# Mutating a minibinder against an EVE domain-containing protein

The target is an EVE domain-containing protein from Microbacteriaceae.

Target sequence: MAIRYWLIVQPLDRARELVELGAAQVPRGDREPLDRMRPADGVVLYCPRTSNPDGEPLRAAVQAGRVVSEEPYQAGTPGRSPWRVDVDWLPEARIAPIRPLRDLLELTRSTAFWGERLRPGWVELSRRDFEILEDAVRRPAPDPSRFMLRALRDRPAGEGPADPGADRPRLIR

Starting binder: MLRRYTRADQQRFLAEFEADLRRKGIDPEDLEDSFGFNPEYEREKAAFLASFLRRYGLRYPRR

Predicted structure:
Amino acid sequence: MAIRYWLIVQPLDRARELVELGAAQVPRGDREPLDRMRPADGVVLYCPRTSNPDGEPLRAAVQAGRVVSEEPYQAGTPGRSPWRVDVDWLPEARIAPIRPLRDLLELTRSTAFWGERLRPGWVELSRRDFEILEDAVRRPAPDPSRFMLRALRDRPAGEGPADPGADRPRLIR
Amino acid sequence: MLRRYTRADQQRFLAEFEADLRRKGIDPEDLEDSFGFNPEYEREKAAFLASFLRRYGLRYPRR
Repeated sequence: MAIRYWLIVQPLDRARELVELGAAQVPRGDREPLDRMRPADGVVLYCPRTSNPDGEPLRAAVQAGRVVSEEPYQAGTPGRSPWRVDVDWLPEARIAPIRPLRDLLELTRSTAFWGERLRPGWVELSRRDFEILEDAVRRPAPDPSRFMLRALRDRPAGEGPADPGADRPRLIR
Repeated sequence: MLRRYTRADQQRFLAEFEADLRRKGIDPEDLEDSFGFNPEYEREKAAFLASFLRRYGLRYPRR
């Protein structure tokens, strides 16, 4: 059976919770999209925002992994029971903004409205796009705090710019 | 009187909507919204869709 590849949309705060759990779920918690997934399938977590509804735009892939569940399971408490699959997530991943990858990804290069394809909260990826996104989240990104420290080392000791010139709650852009 | 909105109409809608946003100096990617949490995008899309349906005599299908 051929391996398939998936992208799942989540806000960053939920994505981090799911990574801690070793799991994936679609935003509405439905089973049907997960029924398509098989062990060894690739999964990318894409985050349009840092949180819902009060986040900042992020527009980045944040993790990749492989499905390890034979079938979806229901989680949570009575009354709030989303469907999940178990995923072997990368032990370490970087936030990878989509904009630099726009012209490279089949997902994004053919239309300015590629975000419309993501409204269901999931989409199937080509193997090529999965490999590009997995590679991107494996690569080191500039650490914002190391960038600030580098800028200070390159200037005479003294006053830094007034905060929040580094903007908050910015994570990576 | 009104004909049904088809996939061909959707393709035309997206092309005309993109052109409209760019005429206004708006990059569609800056309005990207995979969760519907960008009210500016949703407002622009709804307004343009309403105008588009009227111009082409279309009825938007329910799900």

All structures and binding outcomes here are computer predictions, not measurements.

## Step 1: Phe35Asn

Would we regret ordering Phe35Asn? Not really; predicted binding is about unchanged. The mutation puts a small amide in place of an aromatic ring in a binder loop. Neither version docks reliably, so there are no trustworthy contacts to compare. The starting design remains the parent, meaning the best design so far.

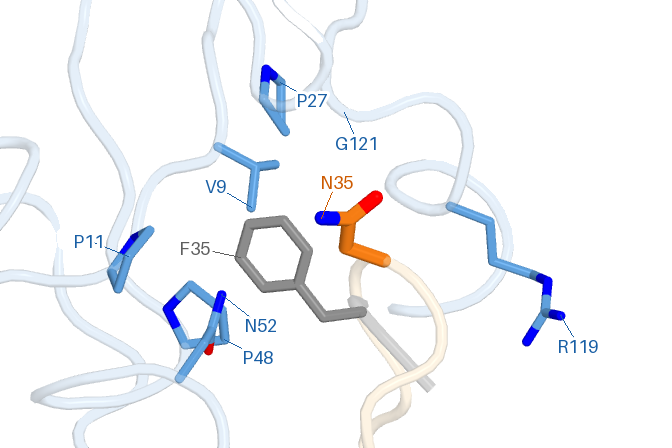
Phe35Asn, with the old side chain gray, the new one orange, and target residues including Val9, Pro48 and Arg119 blue. Each close-up shows one of several predicted models, with close polar atoms joined by dashes; the text counts only contacts that most of the models share.

## Step 2: Glu18Val/Pro28His

Is Glu18Val/Pro28His likely to gain or lose affinity? It is predicted to lose affinity. The binder gives up a charge in helix 1 and a rigid proline in helix 2. With no dependable placement before or after, contacts cannot explain the loss. Both mutations are dropped.

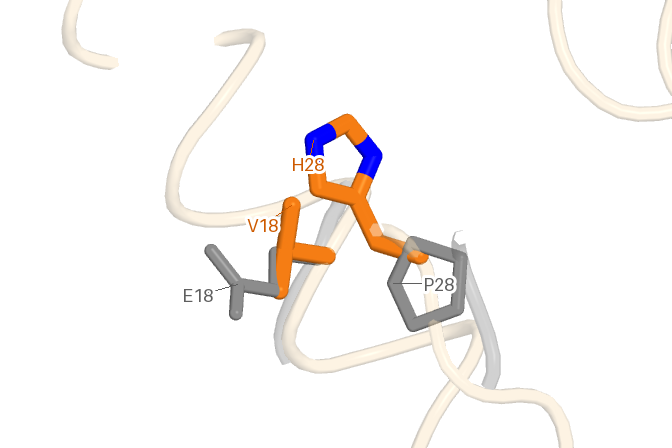
Glu18Val/Pro28His, with the old binder overlaid on the new pose and no target residue near enough to draw.

## Step 3: Leu14Phe

Is complex formation favored or disfavored by Leu14Phe? It is favored in the prediction. The binder now takes up a credible position, with Phe14 in helix 1 resting against target Phe113 and Glu116. The broad ring plausibly offers target Phe113 a better packing surface than branched leucine does. This variant becomes the parent.

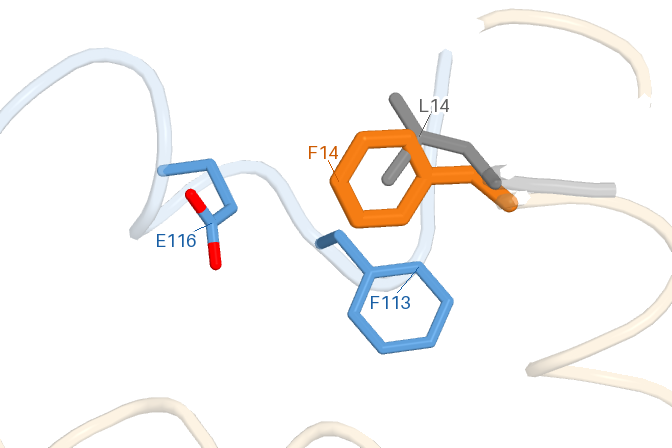
Leu14Phe beside target Phe113 and Glu116.

## Step 4: Lys24Arg/Phe35Asn

Does Lys24Arg/Phe35Asn bind better or worse than the parent? It is predicted to bind better. Binder position 24, in helix 1, makes no lasting contact either way. In the loop, Phe35 lies against target Val9, Pro48, Arg119 and Gly121, whereas Asn35 only grazes Val9, Pro48 and Asn52. Elsewhere, binder Glu18 gains packing against target Ala112, and binder Glu32 a hydrogen bond to target Tyr46.

Removing the ring may let the neighboring residues settle, but neither mutation is tested alone on this parent. Both carry forward.

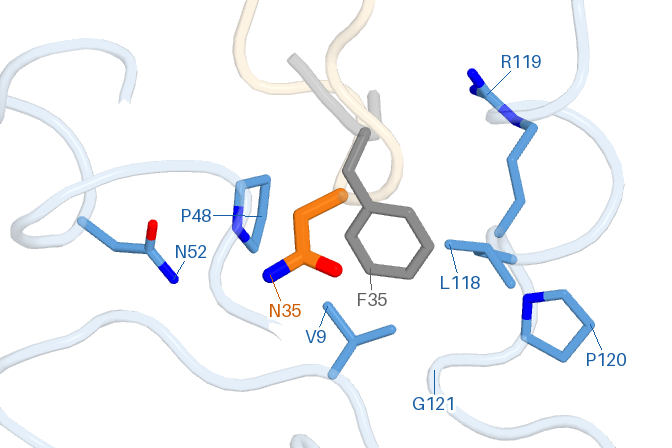
Phe35Asn among target residues including Val9, Pro48, Asn52 and Arg119.

## Step 5: Leu31Phe/Asp33Ala

Is Leu31Phe/Asp33Ala neutral for binding? Yes, it is computed to be roughly neutral. In binder helix 2, Leu31 brushes target Arg59, while Phe31 has no persistent partner. In the loop, Asp33's salt bridge to target Arg49 gives way to Ala33's faint contact with target Arg119. Binder Glu32 also stops packing against target Trp114.

The salt bridge may be worth little, as is common for charge pairs exposed to water. The parent stays.

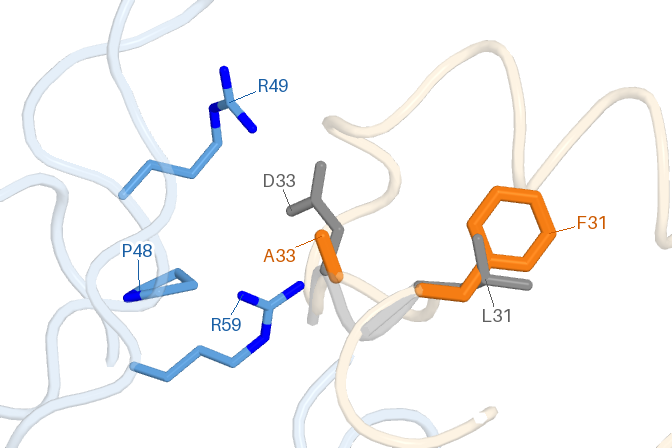
Leu31Phe/Asp33Ala with target Pro48, Arg49 and Arg59.

## Step 6: Asp33Gly/Ser34Gly

Would we regret ordering Asp33Gly/Ser34Gly? No, predicted binding improves greatly. In the parent's loop, Asp33 pairs with target Arg49, and Ser34 sits against target Gly115 and Leu118. The binder now shifts and hydrogen-bonds through its backbone, Gly33 to target Arg59 and Gly34 to target Tyr46.

In binder helix 2, Asp30 gains a salt bridge to target Arg59, while Glu29 and Glu32 settle against target Ala112 and Phe113, respectively. In exchange, binder Glu18 leaves Ala112, and Glu32 loses its hydrogen bonds to Tyr46 and Arg59.

Glycine has no side chain and allows unusual backbone angles, which probably lets the loop fit closely. The mutations arrive together, and both enter the new parent.

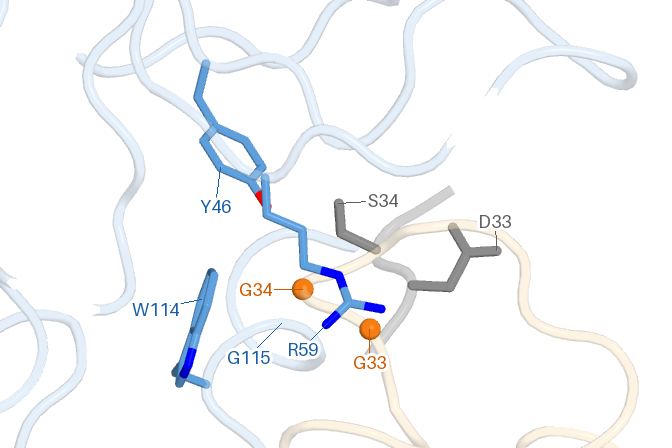
Asp33Gly/Ser34Gly with target Tyr46, Arg59, Trp114 and Gly115, the old binder overlaid on the new pose.

## Step 7: Arg4Pro

Is Arg4Pro likely to gain or lose affinity? Likely neither; modelled affinity holds. Neither residue engages the target from this loop near the binder's N-terminus, which may be why such a different side chain is tolerated. The mutation is not kept.

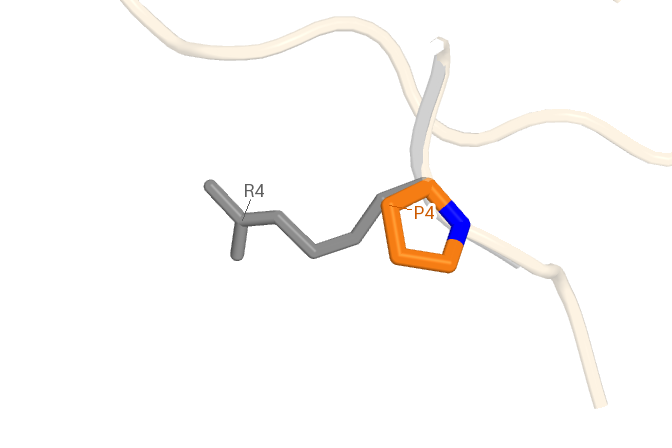
Arg4Pro, with the old binder overlaid on the new pose and no target residue within drawing range.

## Step 8: Gly33Ala

Does Gly33Ala favor or disfavor complex formation? It strongly disfavors it in the prediction. The binder loop loses Gly33's backbone hydrogen bond to target Arg59, and Ala33 only skims target Pro48 and Arg59. Binder Glu29 comes away from target Ala112, although binder Glu32 gains a hydrogen bond to the backbone of target Glu116.

Even a methyl group seems too much here, whether through crowding or by restricting the backbone. The parent keeps Gly33.

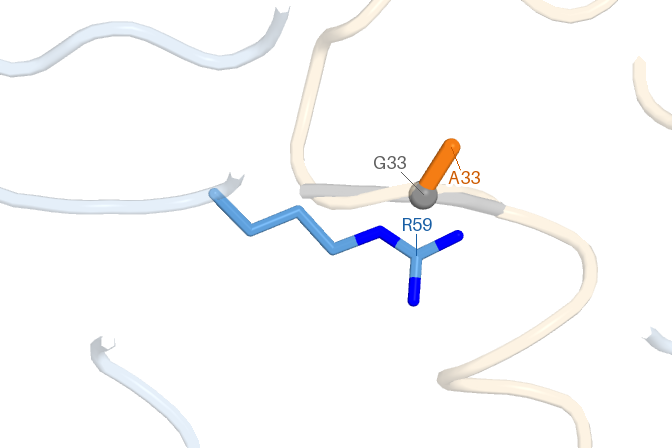
Gly33Ala beside target Arg59, the old binder overlaid on the new pose.

## Step 9: Asp30Gln

Does Asp30Gln bind better or worse than the parent? It is predicted to be about equivalent. Asp30 in binder helix 2 forms salt bridges with target Arg59 and Arg99. Uncharged Gln30 still reaches Arg59 with a hydrogen bond, and binder Glu32 gains one to the backbone of target Glu116. These bonds may offset the lost charge pairing. The parent is unchanged.

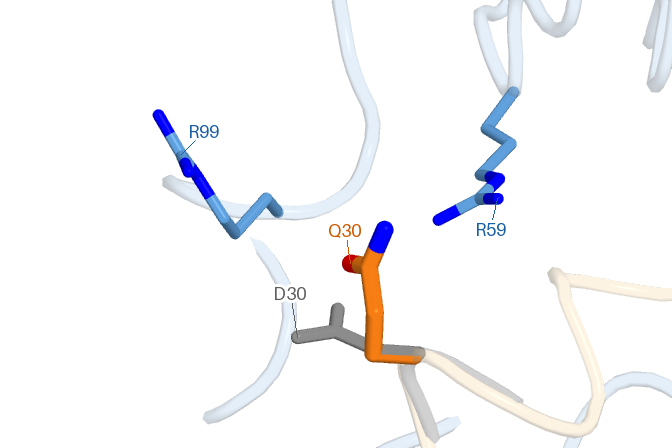
Asp30Gln with target Arg59 and Arg99.

## Step 10: Gly33Asp/Gly36Tyr

Is Gly33Asp/Gly36Tyr a neutral change? No, it is predicted to be highly detrimental. Binder position 33 trades its backbone bond to target Arg59 for a salt bridge with target Arg49. Further along the loop, Gly36 lightly touches target Pro48 and Arg49, and Tyr36 merely brushes target Asn52.

The binder shifts, separating its Glu29, Gly34 and Asn35 from target Ala112, Tyr46 and Gly115, respectively. Given step 8, losing Gly33 could be enough to explain this, though Tyr36's share is unknown. Neither mutation is kept.

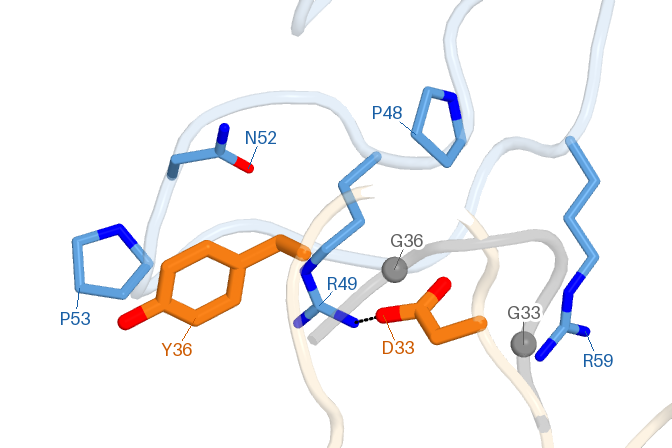
Gly33Asp/Gly36Tyr near target Pro48, Arg49, Asn52 and Arg59, the old binder overlaid on the new pose.

## Step 11: Glu32Gln/Gly33Ala

Would we regret ordering Glu32Gln/Gly33Ala? Probably; predicted binding gets much worse. Like Glu32, Gln32 in binder helix 2 lies against target Phe113 and hydrogen-bonds to the backbone of target Gly115. It adds a bond to the backbone of target Ala112, but binder Ala33 again loses the bond to target Arg59. Binder Glu18 replaces Glu29 against Ala112, and binder Asn35 loses its packing with target Gly115 and Leu118.

Gly33Ala is very costly alone, and Gln32 evidently does not rescue it. The parent stands.

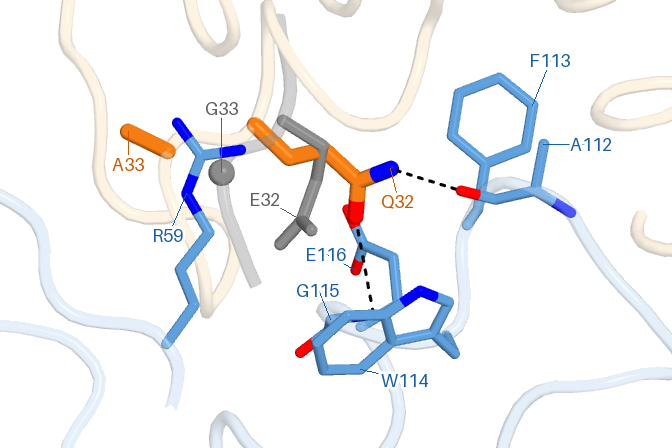
Glu32Gln/Gly33Ala with target Arg59 and Ala112 through Glu116.

## Step 12: Glu18Arg/Leu21Gly

Is Glu18Arg/Leu21Gly likely to gain or lose affinity? A large loss is expected. Glu18 and Leu21 in binder helix 1 both press against target Phe113, and the variant no longer docks reliably. Glycine removes hydrophobic surface and tends to weaken helices, while arginine reverses a charge. Either could disrupt the fit around Phe113, and both are discarded.

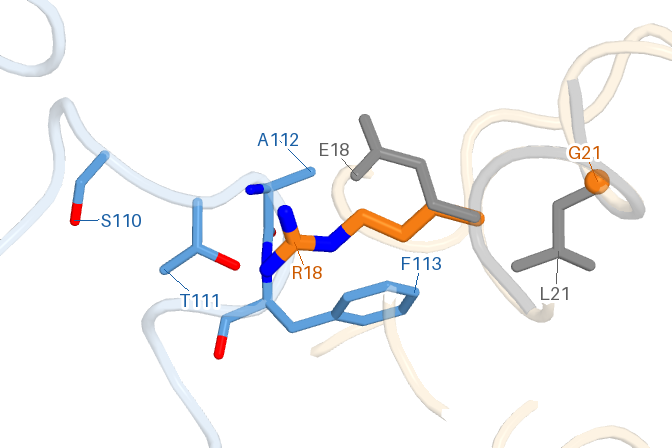
Glu18Arg/Leu21Gly near target Ser110 through Phe113, the variant overlaid on the parent's pose.

## Step 13: Glu29Leu

Is complex formation favored or disfavored by Glu29Leu? It is computed to be strongly disfavored. Glu29 in binder helix 2 forms salt bridges with target Arg99 and Arg102, lies against target Ala112 and Trp114, and hydrogen-bonds to Trp114. Leu29 only rests against Arg102.

As the binder shifts, its Asp30 loses the salt bridge to target Arg59, and its Asn35 stops packing against target Gly115 and Leu118. The carboxylate probably anchors the helix in a way a hydrocarbon cannot. Glu29 stays.

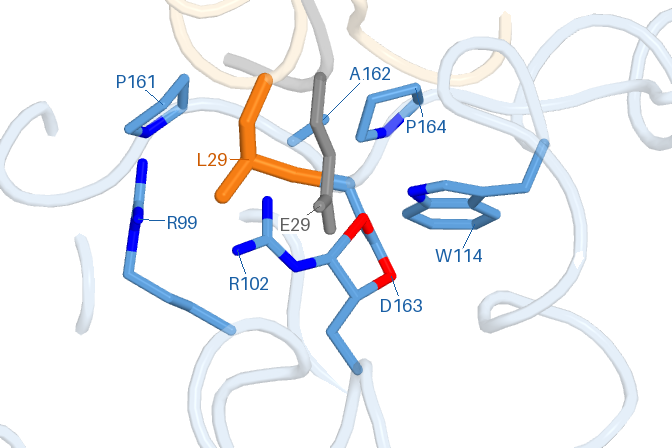
Glu29Leu with target residues including Arg99, Arg102 and Trp114, the old binder overlaid on the new pose.

## Step 14: Asp30Gln/Leu31Phe

Does Asp30Gln/Leu31Phe bind better or worse than the parent? It is predicted to be far worse. In binder helix 2, Asp30's salt bridges to target Arg59 and Arg99 dwindle to a glancing contact between Gln30 and Arg59. Binder Asp27 loses its salt bridge to Arg99, and binder Glu32 its bond to the backbone of target Gly115.

Since Asp30Gln alone is tolerated, adding Phe31 appears to tip the balance. Position 31 holds no target contact before or after, so the cause is unclear, and step 5 suggests it depends on the surrounding sequence. The pair is dropped.

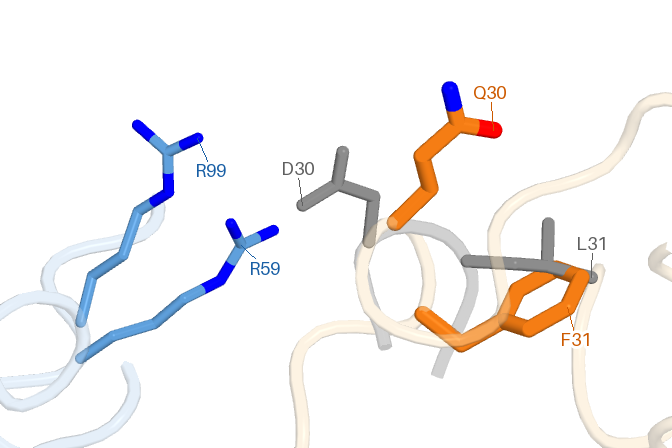
Asp30Gln/Leu31Phe with target Arg59 and Arg99.

## Step 15: Gly33Gln

Is Gly33Gln neutral for binding? No, modelled binding falls sharply. Gln33 in the binder loop makes only marginal contact with target Pro57 and Arg59, and the backbone bond to Arg59 is gone. As with alanine, the likely difficulty is fitting any side chain into this loop shape. The parent is retained.

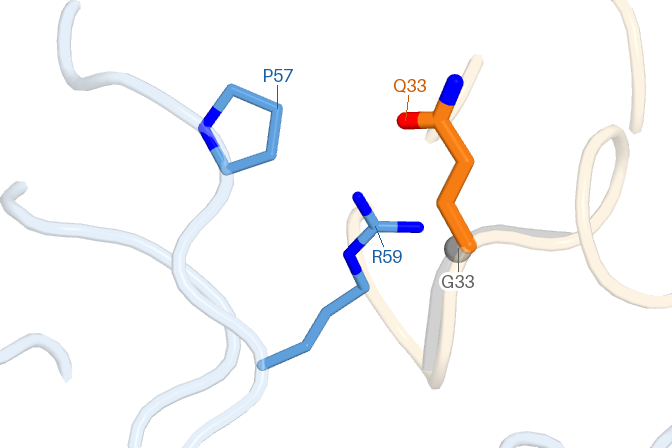
Gly33Gln beside target Pro57 and Arg59.

## Step 16: Tyr41Arg/Glu42Ala

Would we regret ordering Tyr41Arg/Glu42Ala? Probably; binding is predicted to be far weaker. In binder helix 3, Tyr41 lies against target Phe113 and Glu116 and hydrogen-bonds to the latter, while Glu42 forms a salt bridge with target Arg119. The variant finds no reliable placement. Losing the ring, losing the acid or adding positive charge near an arginine-rich surface could each contribute. Neither mutation is kept.

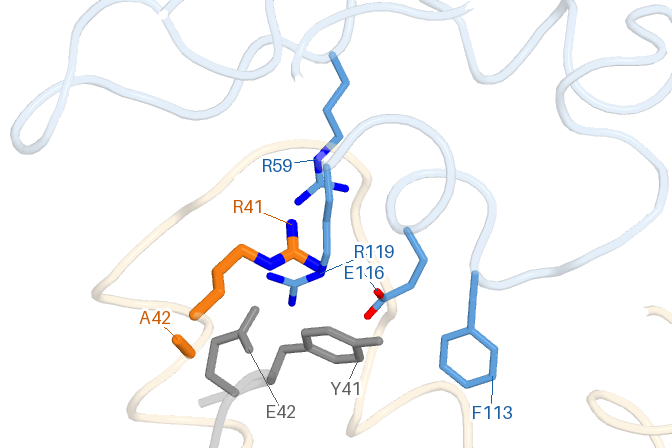
Tyr41Arg/Glu42Ala with target Arg59, Phe113, Glu116 and Arg119, the variant overlaid on the parent's pose.

## What the target wants from a binder

The best design comes from step 6 and carries Leu14Phe/Lys24Arg/Asp33Gly/Ser34Gly/Phe35Asn. It has a confidently modelled interface and is predicted to bind far better than the start.

Final binder: MLRRYTRADQQRFFAEFEADLRRRGIDPEDLEGGNGFNPEYEREKAAFLASFLRRYGLRYPRR

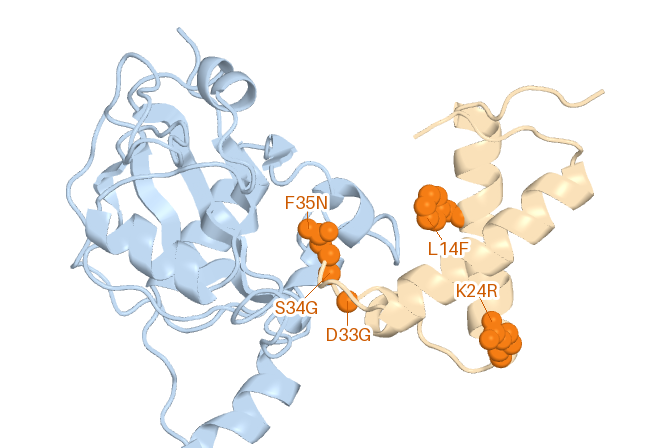
The final complex, with the target pale blue, the binder pale orange and side chains that differ from the start as orange spheres.

The predictions favor a largely hydrophobic cradle for target Phe113, built from binder Phe14, Phe17, Glu18, Leu21, Pro28, Glu32 and Tyr41, with a ring preferred to leucine at position 14. They also favor acids facing the target's arginines: binder Asp27, Glu29 and Asp30 toward Arg59, Arg99 and Arg102, and binder Glu42 toward Arg119. Glu29 has the clearest support, while position 30 accepts glutamine as a lone change. Binder Lys45 pairs with target Glu116, though it sits near the like charge of Arg119.

In the binder loop, the predictions favor Gly33 and Gly34, whose backbones bond to target Arg59 and Tyr46, followed by Asn35 against target Gly115 and Leu118. They argue against a side chain at binder position 33, leucine at 29, and the pairs Asp30Gln/Leu31Phe, Glu18Arg/Leu21Gly and Tyr41Arg/Glu42Ala.